Side-chain changes in a nanobody against a bacterial DNA glycosylase

Our target is a putative 3-methyladenine DNA glycosylase from bacteria.

Here is the target sequence: MSVMLGKSFFNRSAVKVAHDLIGCVLVRRVRGRTRRFLITEVEAYEGPKDLASHASRGKTKRNEIMFGPAGYIYVYFVYGMHWMLNIVTGKKDYPAAVLIRDIEGYSGPARLTKALSITGELNCKLLGKKIGLWIESGMSISSKNILRTPRIGVAYAGPVWSKKLYRFLLKEK

And here is the starting nanobody, numbered sequentially along the chain: QLQLVESGGGLVQAGGSMRLSCAASRNVRYFQLGWHRQAPGKQRELVAKIFLGETTYADSVKGRFTISRDNTKNTVYLQMNSLKVEDTAVYYCAAERLFDNERYWGQGTQVTVSS

Predicted structure:
């Protein structure tokens, strides 16, 4: 039995939200068609001191929604070709978010956004049925089936932050 | 659409063994897979199910039957040992996306255990 996740779920640390999103369901509705996908890999970007985060260099026009209320969408364009889906976490004015990296059937943050038609038009909007993108509670996943690892591609963040175990994923079996 | 095709059924002597297979038409890694059976005049009942390595068995088959899966082949198996006449039924493969309550069934395969 699934329940749409609201502000109270996302208004927590990005690390807790990232862990708890494993086994939840990303829901996309486009032109009346609704598709549901198990969330299988999520990364946390936790505050202004997280040297891997966009927010570590301060607020910019691009990243300002990270400082906004929990549950808002932060979608940005990288390398001139790929959209990255993030959900803002924590209280307003504390810049934290989670990055959805993998869903059932689509491995990779760029693959999933392409498959689900997620583009910049969703940026800075609140997750919900009105915009056709939301997250529902899903399956209870035993902790033995969730791996914690360092985030991918964050060596630039230095020896402390590059090694934080802020990536959560379903164990391959 | 997801299609499930069972194989491996047939006639077997009591005390014998049999292995059922069920091939799925696409990736079922994050589906709950299972076997149900329906004996003549009875309702379909769960035999075994498996999700992410966690298994559940009906009390009547514990210790005798083993469910397993091979995600590279999108296939679920039921190894049935120490078969009893009471195990005679049509066995159905099932696949379910638990968060959607979508359940798919195979056509069934007959297992007949003679004394």
């Amino acid at each position: 039995m699934s329940v749409m996740l609201g502000k109270s779920f996302f208004n927590r640390s990005a690390v807790k939200v990232a862990h708890d999103l494993i086994g939840c369901v990303l829901v996309r509705r486009v032109r009346g068609r609704t598709r549901r996908f198990l969330i299988t890999e999520v990364e946390a970007y936790e505050g202004p001191k997280d040297l891997a985060s966009h927010a570590s260099r301060g607020k910019t026009k691009r990243n300002e929604i990270m400082f906004g209320p929990a549950g808002y969408i932060y979608v940005y364009f990288v390398y001139g070709m790929h959209w990255m889906l993030n959900i803002v976490t924590g209280k307003k004015d504390y810049p934290a978010a989670v990055l959805i990296r993998d869903i059932e059937g689509y491995s990779g943050p760029a693959r999933l956004t392409k498959a689900l038609s997620i583009t910049g038009e969703l940026n800075c909007k609140l997750l919900g049925k009105k915009i056709g993108l939301w997250i529902e509670s899903g399956m209870s996943i035993s902790s033995k089936n969730i791996l914690r690892t360092p985030r991918i591609g964050v060596a630039y963040a230095g020896p402390v932050w590059s090694k934080k175990l802020y990536r959560f994923l379903l164990k391959e079996k | 659409q997801l299609q499930l095709v069972e194989s491996g059924g047939g006639l077997v002597q009591a005390g014998g063994s049999m292995r059922l297979s069920c091939a799925a038409s696409r990736n079922v890694r994050y589906f709950q897979l299972g076997w149900h059976r329906q004996a003549p005049g009875k309702q379909r009942e769960l035999v075994a199910k498996i999700f992410l390595g966690e298994t559940t068995y009906a009390d009547s088959v514990k210790g005798r039957f083993t469910i397993s899966r091979d995600n590279t082949k999108n296939t679920v198996y039921l190894q049935m040992n120490s078969l009893k006449v009471e195990d005679t039924a049509v066995y159905y493969c099932a696949a379910e996306r638990l968060f959607d309550n979508e359940r798919y069934w195979g056509q069934g395969t007959q297992v007949t255990v003679s004394s």

Nothing here has been tested at the bench, so every structure and every effect on binding is a computed prediction.

We begin in the nanobody's CDR3 loop, changing Arg97 to Leu and Asp100 to Asn. The pair comes out behind in the prediction. Arg97 starts with a salt bridge to target Glu104 and a hydrogen bond to the backbone of target Arg36, neither of which a leucine side chain can make. That is a plausible cost, but the variant cannot be placed reliably, and Asn100 may contribute. The starting design remains our template, the best so far, on which we build.

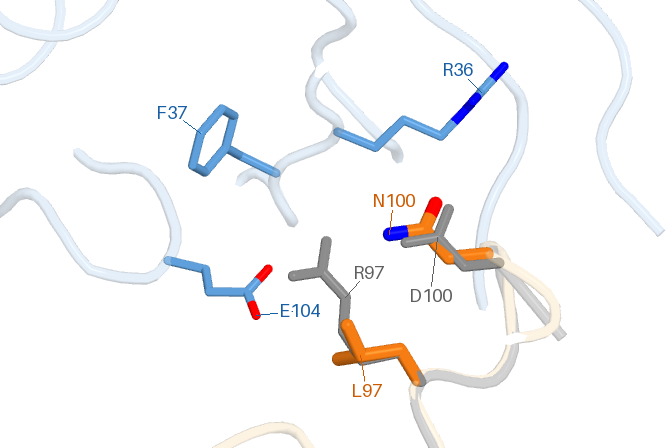
Arg97 to Leu and Asp100 to Asn, overlaid on the earlier pose, with old side chains gray, new ones orange, and target Arg36, Phe37 and Glu104 blue. The close-ups each come from a single predicted structure, whose polar contacts are dashed; the text counts only contacts that most of the models share.

In round two we change Phe51 to Trp, in CDR2, and the prediction is about level. Either ring rests against target Met139, so the larger one seems to add nothing useful. We keep the template.

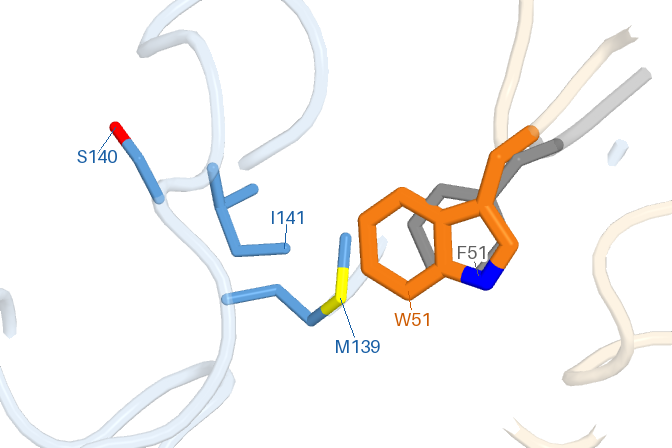
Phe51 to Trp, beside target Met139, Ser140 and Ile141.

Round three changes Phe99 to Tyr and Asp100 to Gln in CDR3, and the calculation favors the pair. Tyr99 keeps the packing against target Val25 and Leu38 and adds a hydrogen bond to the backbone of target Met139. Gln100 bonds to the backbone of target Arg36, which the shorter aspartate only grazes.

The nanobody also shifts. Its Phe51 now meets target Leu38, its Leu52 meets target Ile141, and its Gly53 backbone bonds to target Asn145, while Arg97 gives up its backbone bond and Leu98 its packing. The new hydrogen bonds probably help, though we cannot divide the credit. Both changes enter the template.

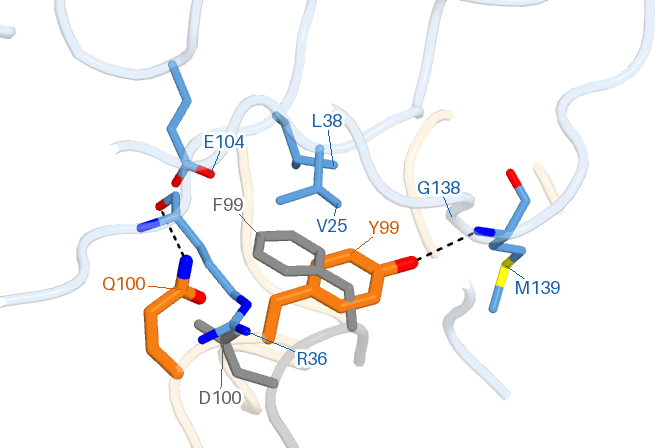
Phe99 to Tyr and Asp100 to Gln, with target Val25, Arg36, Leu38 and Met139.

Next come Arg97 to Lys and Tyr99 to Ile, which are predicted to weaken binding greatly. Lysine preserves the salt bridge to target Glu104. Isoleucine touches target Val25 and Met139 but loses Leu38 and the backbone hydrogen bond, and the CDR2 contacts rearrange. The missing tyrosine is the natural suspect, although lysine may share the blame. We keep neither.

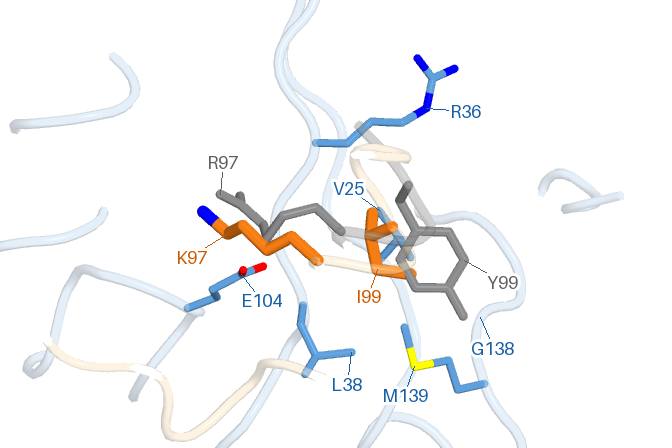
Arg97 to Lys and Tyr99 to Ile, with target Val25, Leu38, Glu104 and Met139.

Round five pairs Arg29 to Lys, in CDR1, with Leu98 to Tyr, in CDR3. This variant comes out ahead in the prediction. Lys29 retains the salt bridge to target Glu172. Where Leu98 only brushes target Met139, Tyr98 lies against it and hydrogen-bonds to its backbone. The neighboring Tyr99 trades its own bond to that backbone for packing and a hydrogen bond with target Glu104. Each tyrosine now has a polar partner, which may explain the gain, and both changes carry forward.

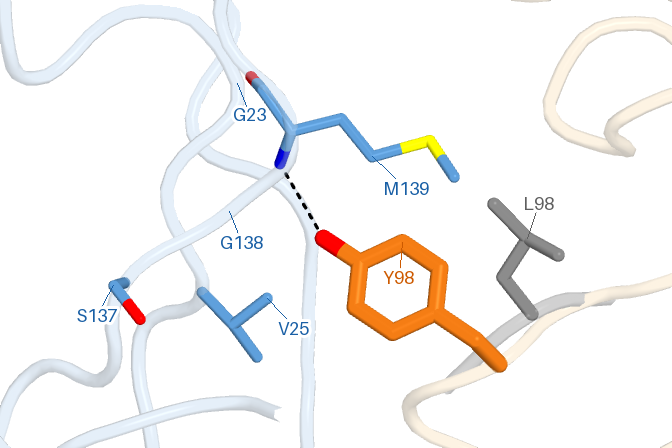
Leu98 to Tyr, near target Val25, Gly138 and Met139.

Now we change Glu54 to Gln, in CDR2, and Tyr98 to Leu. The calculation strongly disfavors this. Glu54 sits against target Ile141 and Ser142, with hydrogen bonds to Ser142 and Asn145, whereas glutamine moves over to target Met139 and the Ser140 backbone. Leu98 finds no lasting contact, and Tyr99 loses its bond to target Glu104. With both loops disturbed, either change could be responsible. The template stands.

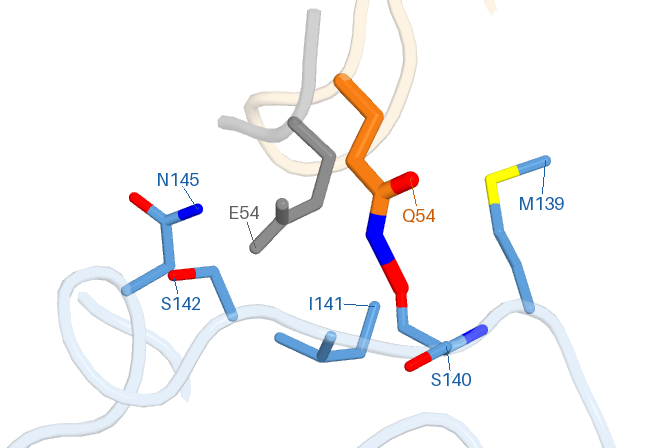
Glu54 to Gln, with target Met139 through Ser142 and Asn145.

Round seven is a single change in CDR2, Lys49 to Leu, and it is predicted to weaken binding. Neither residue holds a consistent contact with the target, so the contacts do not explain this result. Lys49 stays.

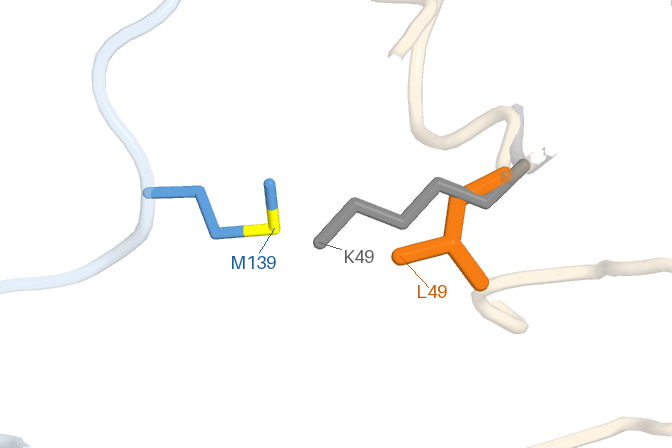
Lys49 to Leu, shown with target Met139.

In round eight, Tyr30 to Phe in CDR1 and Tyr99 to Arg together come out behind in the prediction. Phe30 keeps target Leu38 and Glu104 but loses Thr40. Arg99 still touches target Val25, yet turns toward Ser2 and the Ser137 backbone, leaving Arg36, Leu38 and Glu104. A flexible, charged chain probably covers this patch less well than a ring, and the hydroxyl missing from position 30 may matter too. We keep both tyrosines.

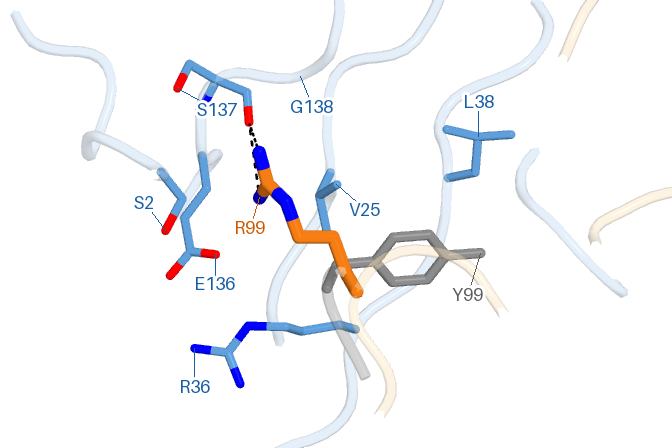
Tyr99 to Arg, among target Ser2, Val25, Arg36, Leu38 and Ser137.

Then we try Gln32 to Gly, in CDR1, with Gln100 to Glu, and predicted binding weakens sharply. You might expect glutamate to pair with target Arg36, but it hardly touches that residue. Glutamine's bond is to the backbone, and its amide can donate a hydrogen bond where a carboxylate cannot. Glycine, meanwhile, removes a faint contact with target Met139 and could loosen its loop. Neither change is kept.

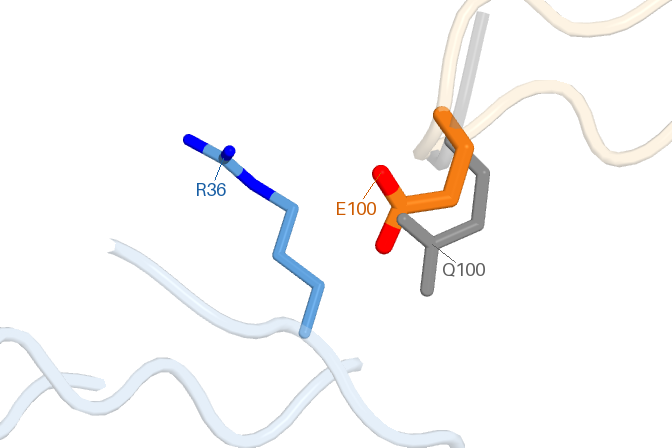
Gln100 to Glu, beside target Arg36.

Round ten combines Glu54 to Gln with Gln100 to Leu, a pair disfavored by the calculation. Gln54 keeps target Ile141 and bonds to the Ser140 and Ser142 backbone, but the bonds to the Ser142 and Asn145 side chains disappear. A carboxylate may be the better acceptor for those groups. Leu100, lacking a polar tip, loses the bond to target Arg36. The template is unchanged.

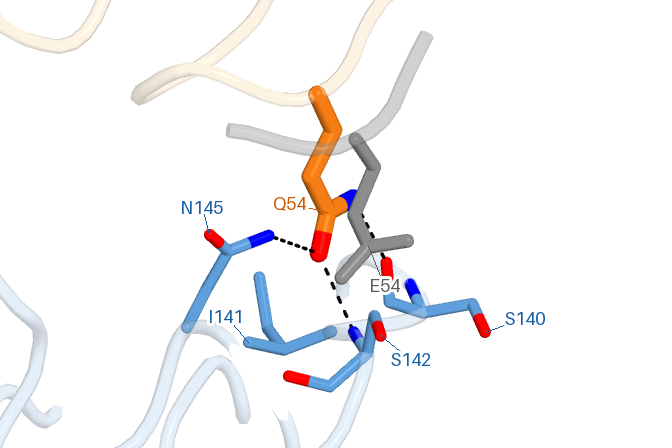
Glu54 to Gln, with target Ser140, Ile141, Ser142 and Asn145.

With Tyr30 to Gln and Arg97 to Tyr, round eleven comes out far behind in the prediction. There is no trustworthy pose, so we can reason only from what is removed: a ring lying across target Leu38, Thr40 and Glu104, and the positive charge paired with that glutamate. Either loss could hurt, and we return to the template.

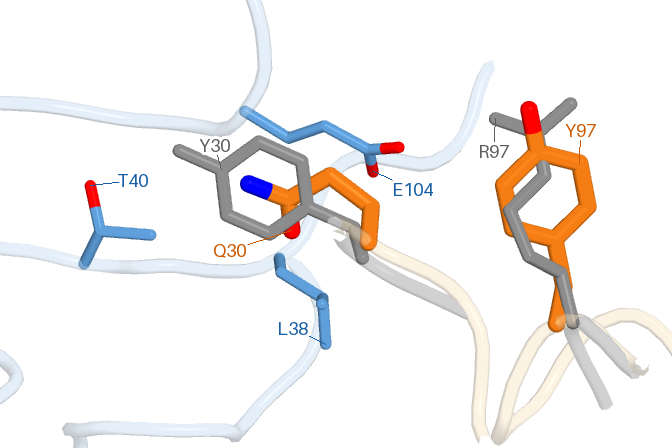
Tyr30 to Gln and Arg97 to Tyr, overlaid on the earlier pose, with target Leu38, Thr40 and Glu104.

Round twelve changes Lys29 to Arg and Tyr30 to His, and the calculation disfavors the result. Arginine leans against target Lys173 instead of forming the salt bridge to Glu172. Histidine touches the same target residues as tyrosine, although its smaller, more polar ring may suit target Leu38 less well. We cannot separate these effects, and we adopt neither change.

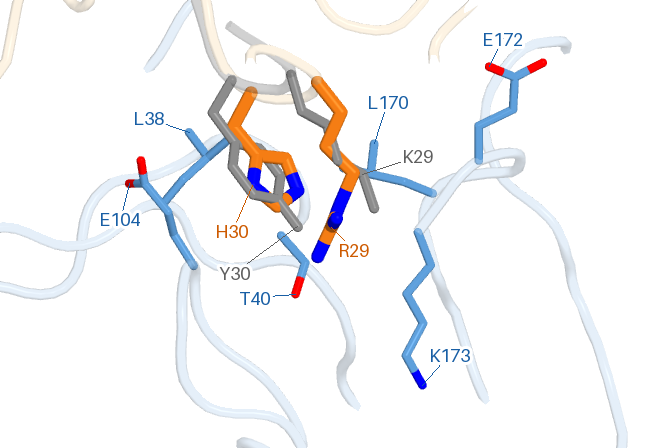
Lys29 to Arg and Tyr30 to His, with target Leu38, Thr40, Glu104, Glu172 and Lys173.

Next is Tyr30 to Thr alone, which is predicted to weaken binding by a wide margin. Threonine still touches target Leu38 and Glu104, and even gains a hydrogen bond to the glutamate, but it loses target Thr40. The likely lesson is that a new hydrogen bond does not replace broad aromatic packing here. Tyr30 remains.

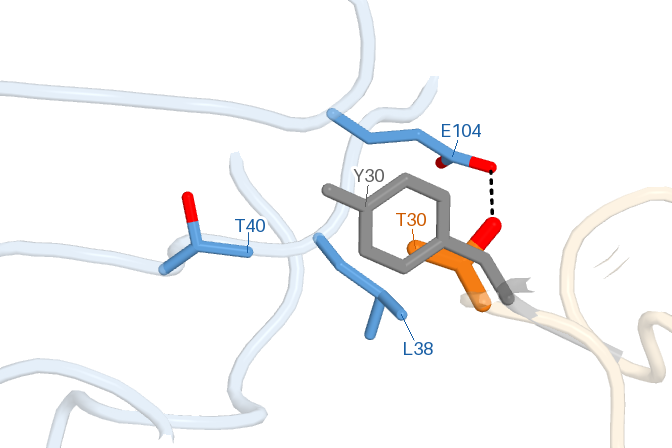
Tyr30 to Thr, against target Leu38, Thr40 and Glu104.

Round fourteen takes us to CDR2 for Lys49 to Tyr and Leu52 to Asn. The prediction puts this variant far behind. Position 49 still makes no stable contact. Leu52 lies against the hydrophobic target residues Ile141 and Leu170; asparagine keeps Leu170 and bonds to the target's Lys171 backbone, but loses Ile141. A polar amide probably fits this greasy spot poorly, though we have seen that position 49 can matter without direct contact. Both changes are dropped.

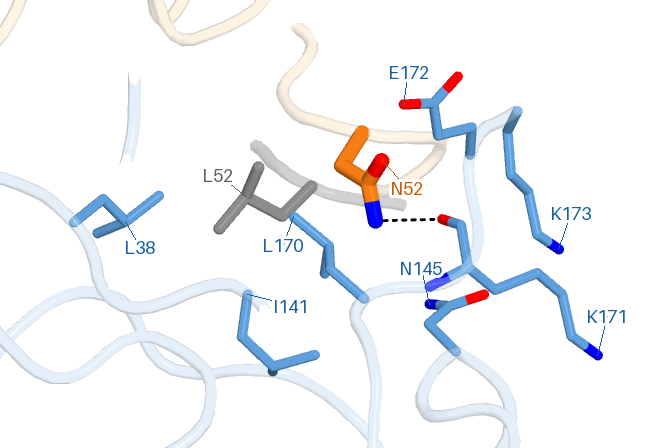
Leu52 to Asn, near target Ile141, Leu170 and Lys171.

In round fifteen we change Phe51 to Tyr, and this is predicted to strengthen binding. The ring stays on target Met139 and leaves target Leu38, which the nanobody's Leu52 picks up, while its Tyr30 reaches target Leu170. The added hydroxyl shows no hydrogen bond to the target, so the benefit may come from how the neighbors settle. Tyr51 joins the template.

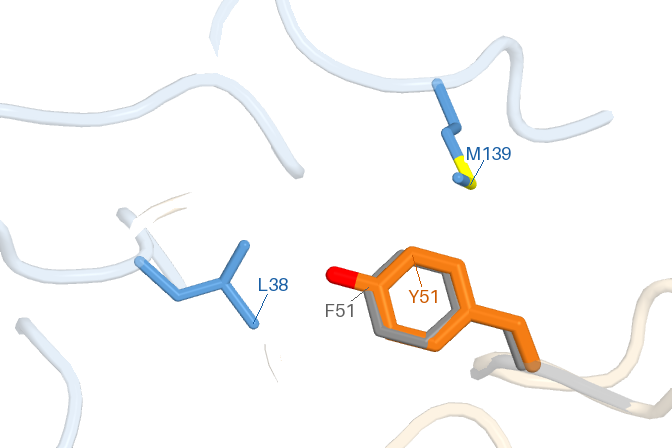
Phe51 to Tyr, with target Leu38 and Met139.

Round sixteen brings Gly53 to Leu, in CDR2, and Tyr98 to Leu, and the calculation heavily disfavors them. Leu53 gains packing against target Asn145 and Lys173, where glycine only skims Asn145. But Leu98 all but lets go of target Met139, and Tyr99 loses target Leu38 and its bond to Glu104. That echoes round six and points toward Tyr98, although replacing glycine could also strain CDR2. We keep the template.

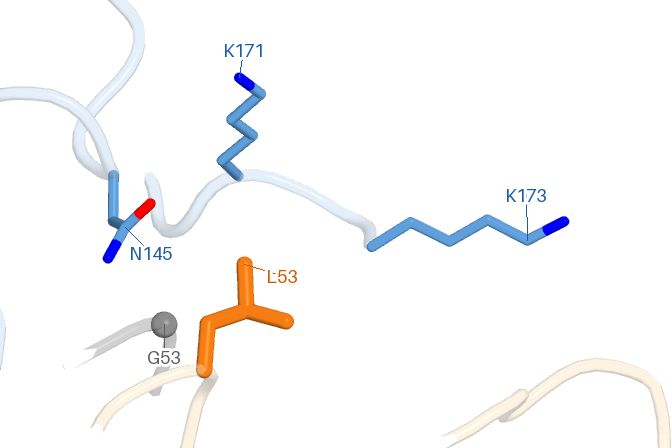
Gly53 to Leu, beside target Asn145, Lys171 and Lys173.

The best design is therefore the one from round fifteen, carrying Arg29 to Lys, Phe51 to Tyr, Leu98 to Tyr, Phe99 to Tyr and Asp100 to Gln. It comes out far ahead of the start in the prediction, with a confidently modelled interface.

Here is its sequence: QLQLVESGGGLVQAGGSMRLSCAASRNVKYFQLGWHRQAPGKQRELVAKIYLGETTYADSVKGRFTISRDNTKNTVYLQMNSLKVEDTAVYYCAAERYYQNERYWGQGTQVTVSS

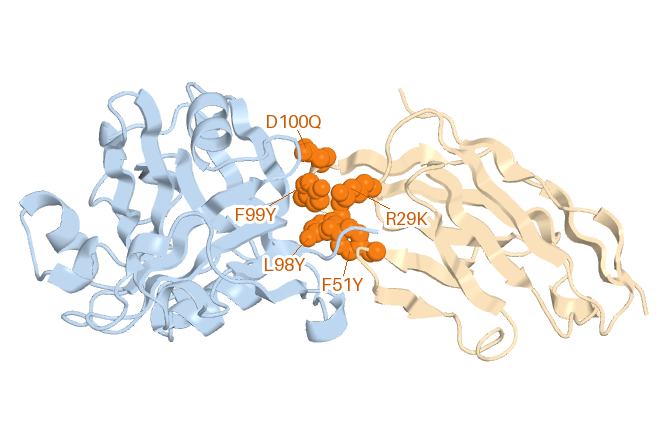
The final complex, target pale blue and nanobody pale orange, with side chains that differ from the start as orange spheres.

So what does this target want from a binder? The predictions favor aromatic packing edged with hydrogen bonds. That means tyrosine at binder position 30, across target Leu38, Thr40, Glu104 and Leu170; tyrosines at 51 and 98, on target Met139; and tyrosine at 99, covering target Val25 and Leu38 while bonding to Glu104. Around these rings, they favor a hydrophobic leucine at 52, glutamate at 54 for target Ser142 and Asn145, arginine at 97 for target Glu104, and glutamine at 100 for the backbone of target Arg36.

They disfavor variants that shrink the ring at 30, remove the rings at 98 or 99, make 52 polar, neutralize 54 or 97, or lose the amide at 100. They also favor leaving Lys49 alone. The evidence is cleanest at 30, 49 and 51, where changes are tried singly; the other preferences are inferred from pairs.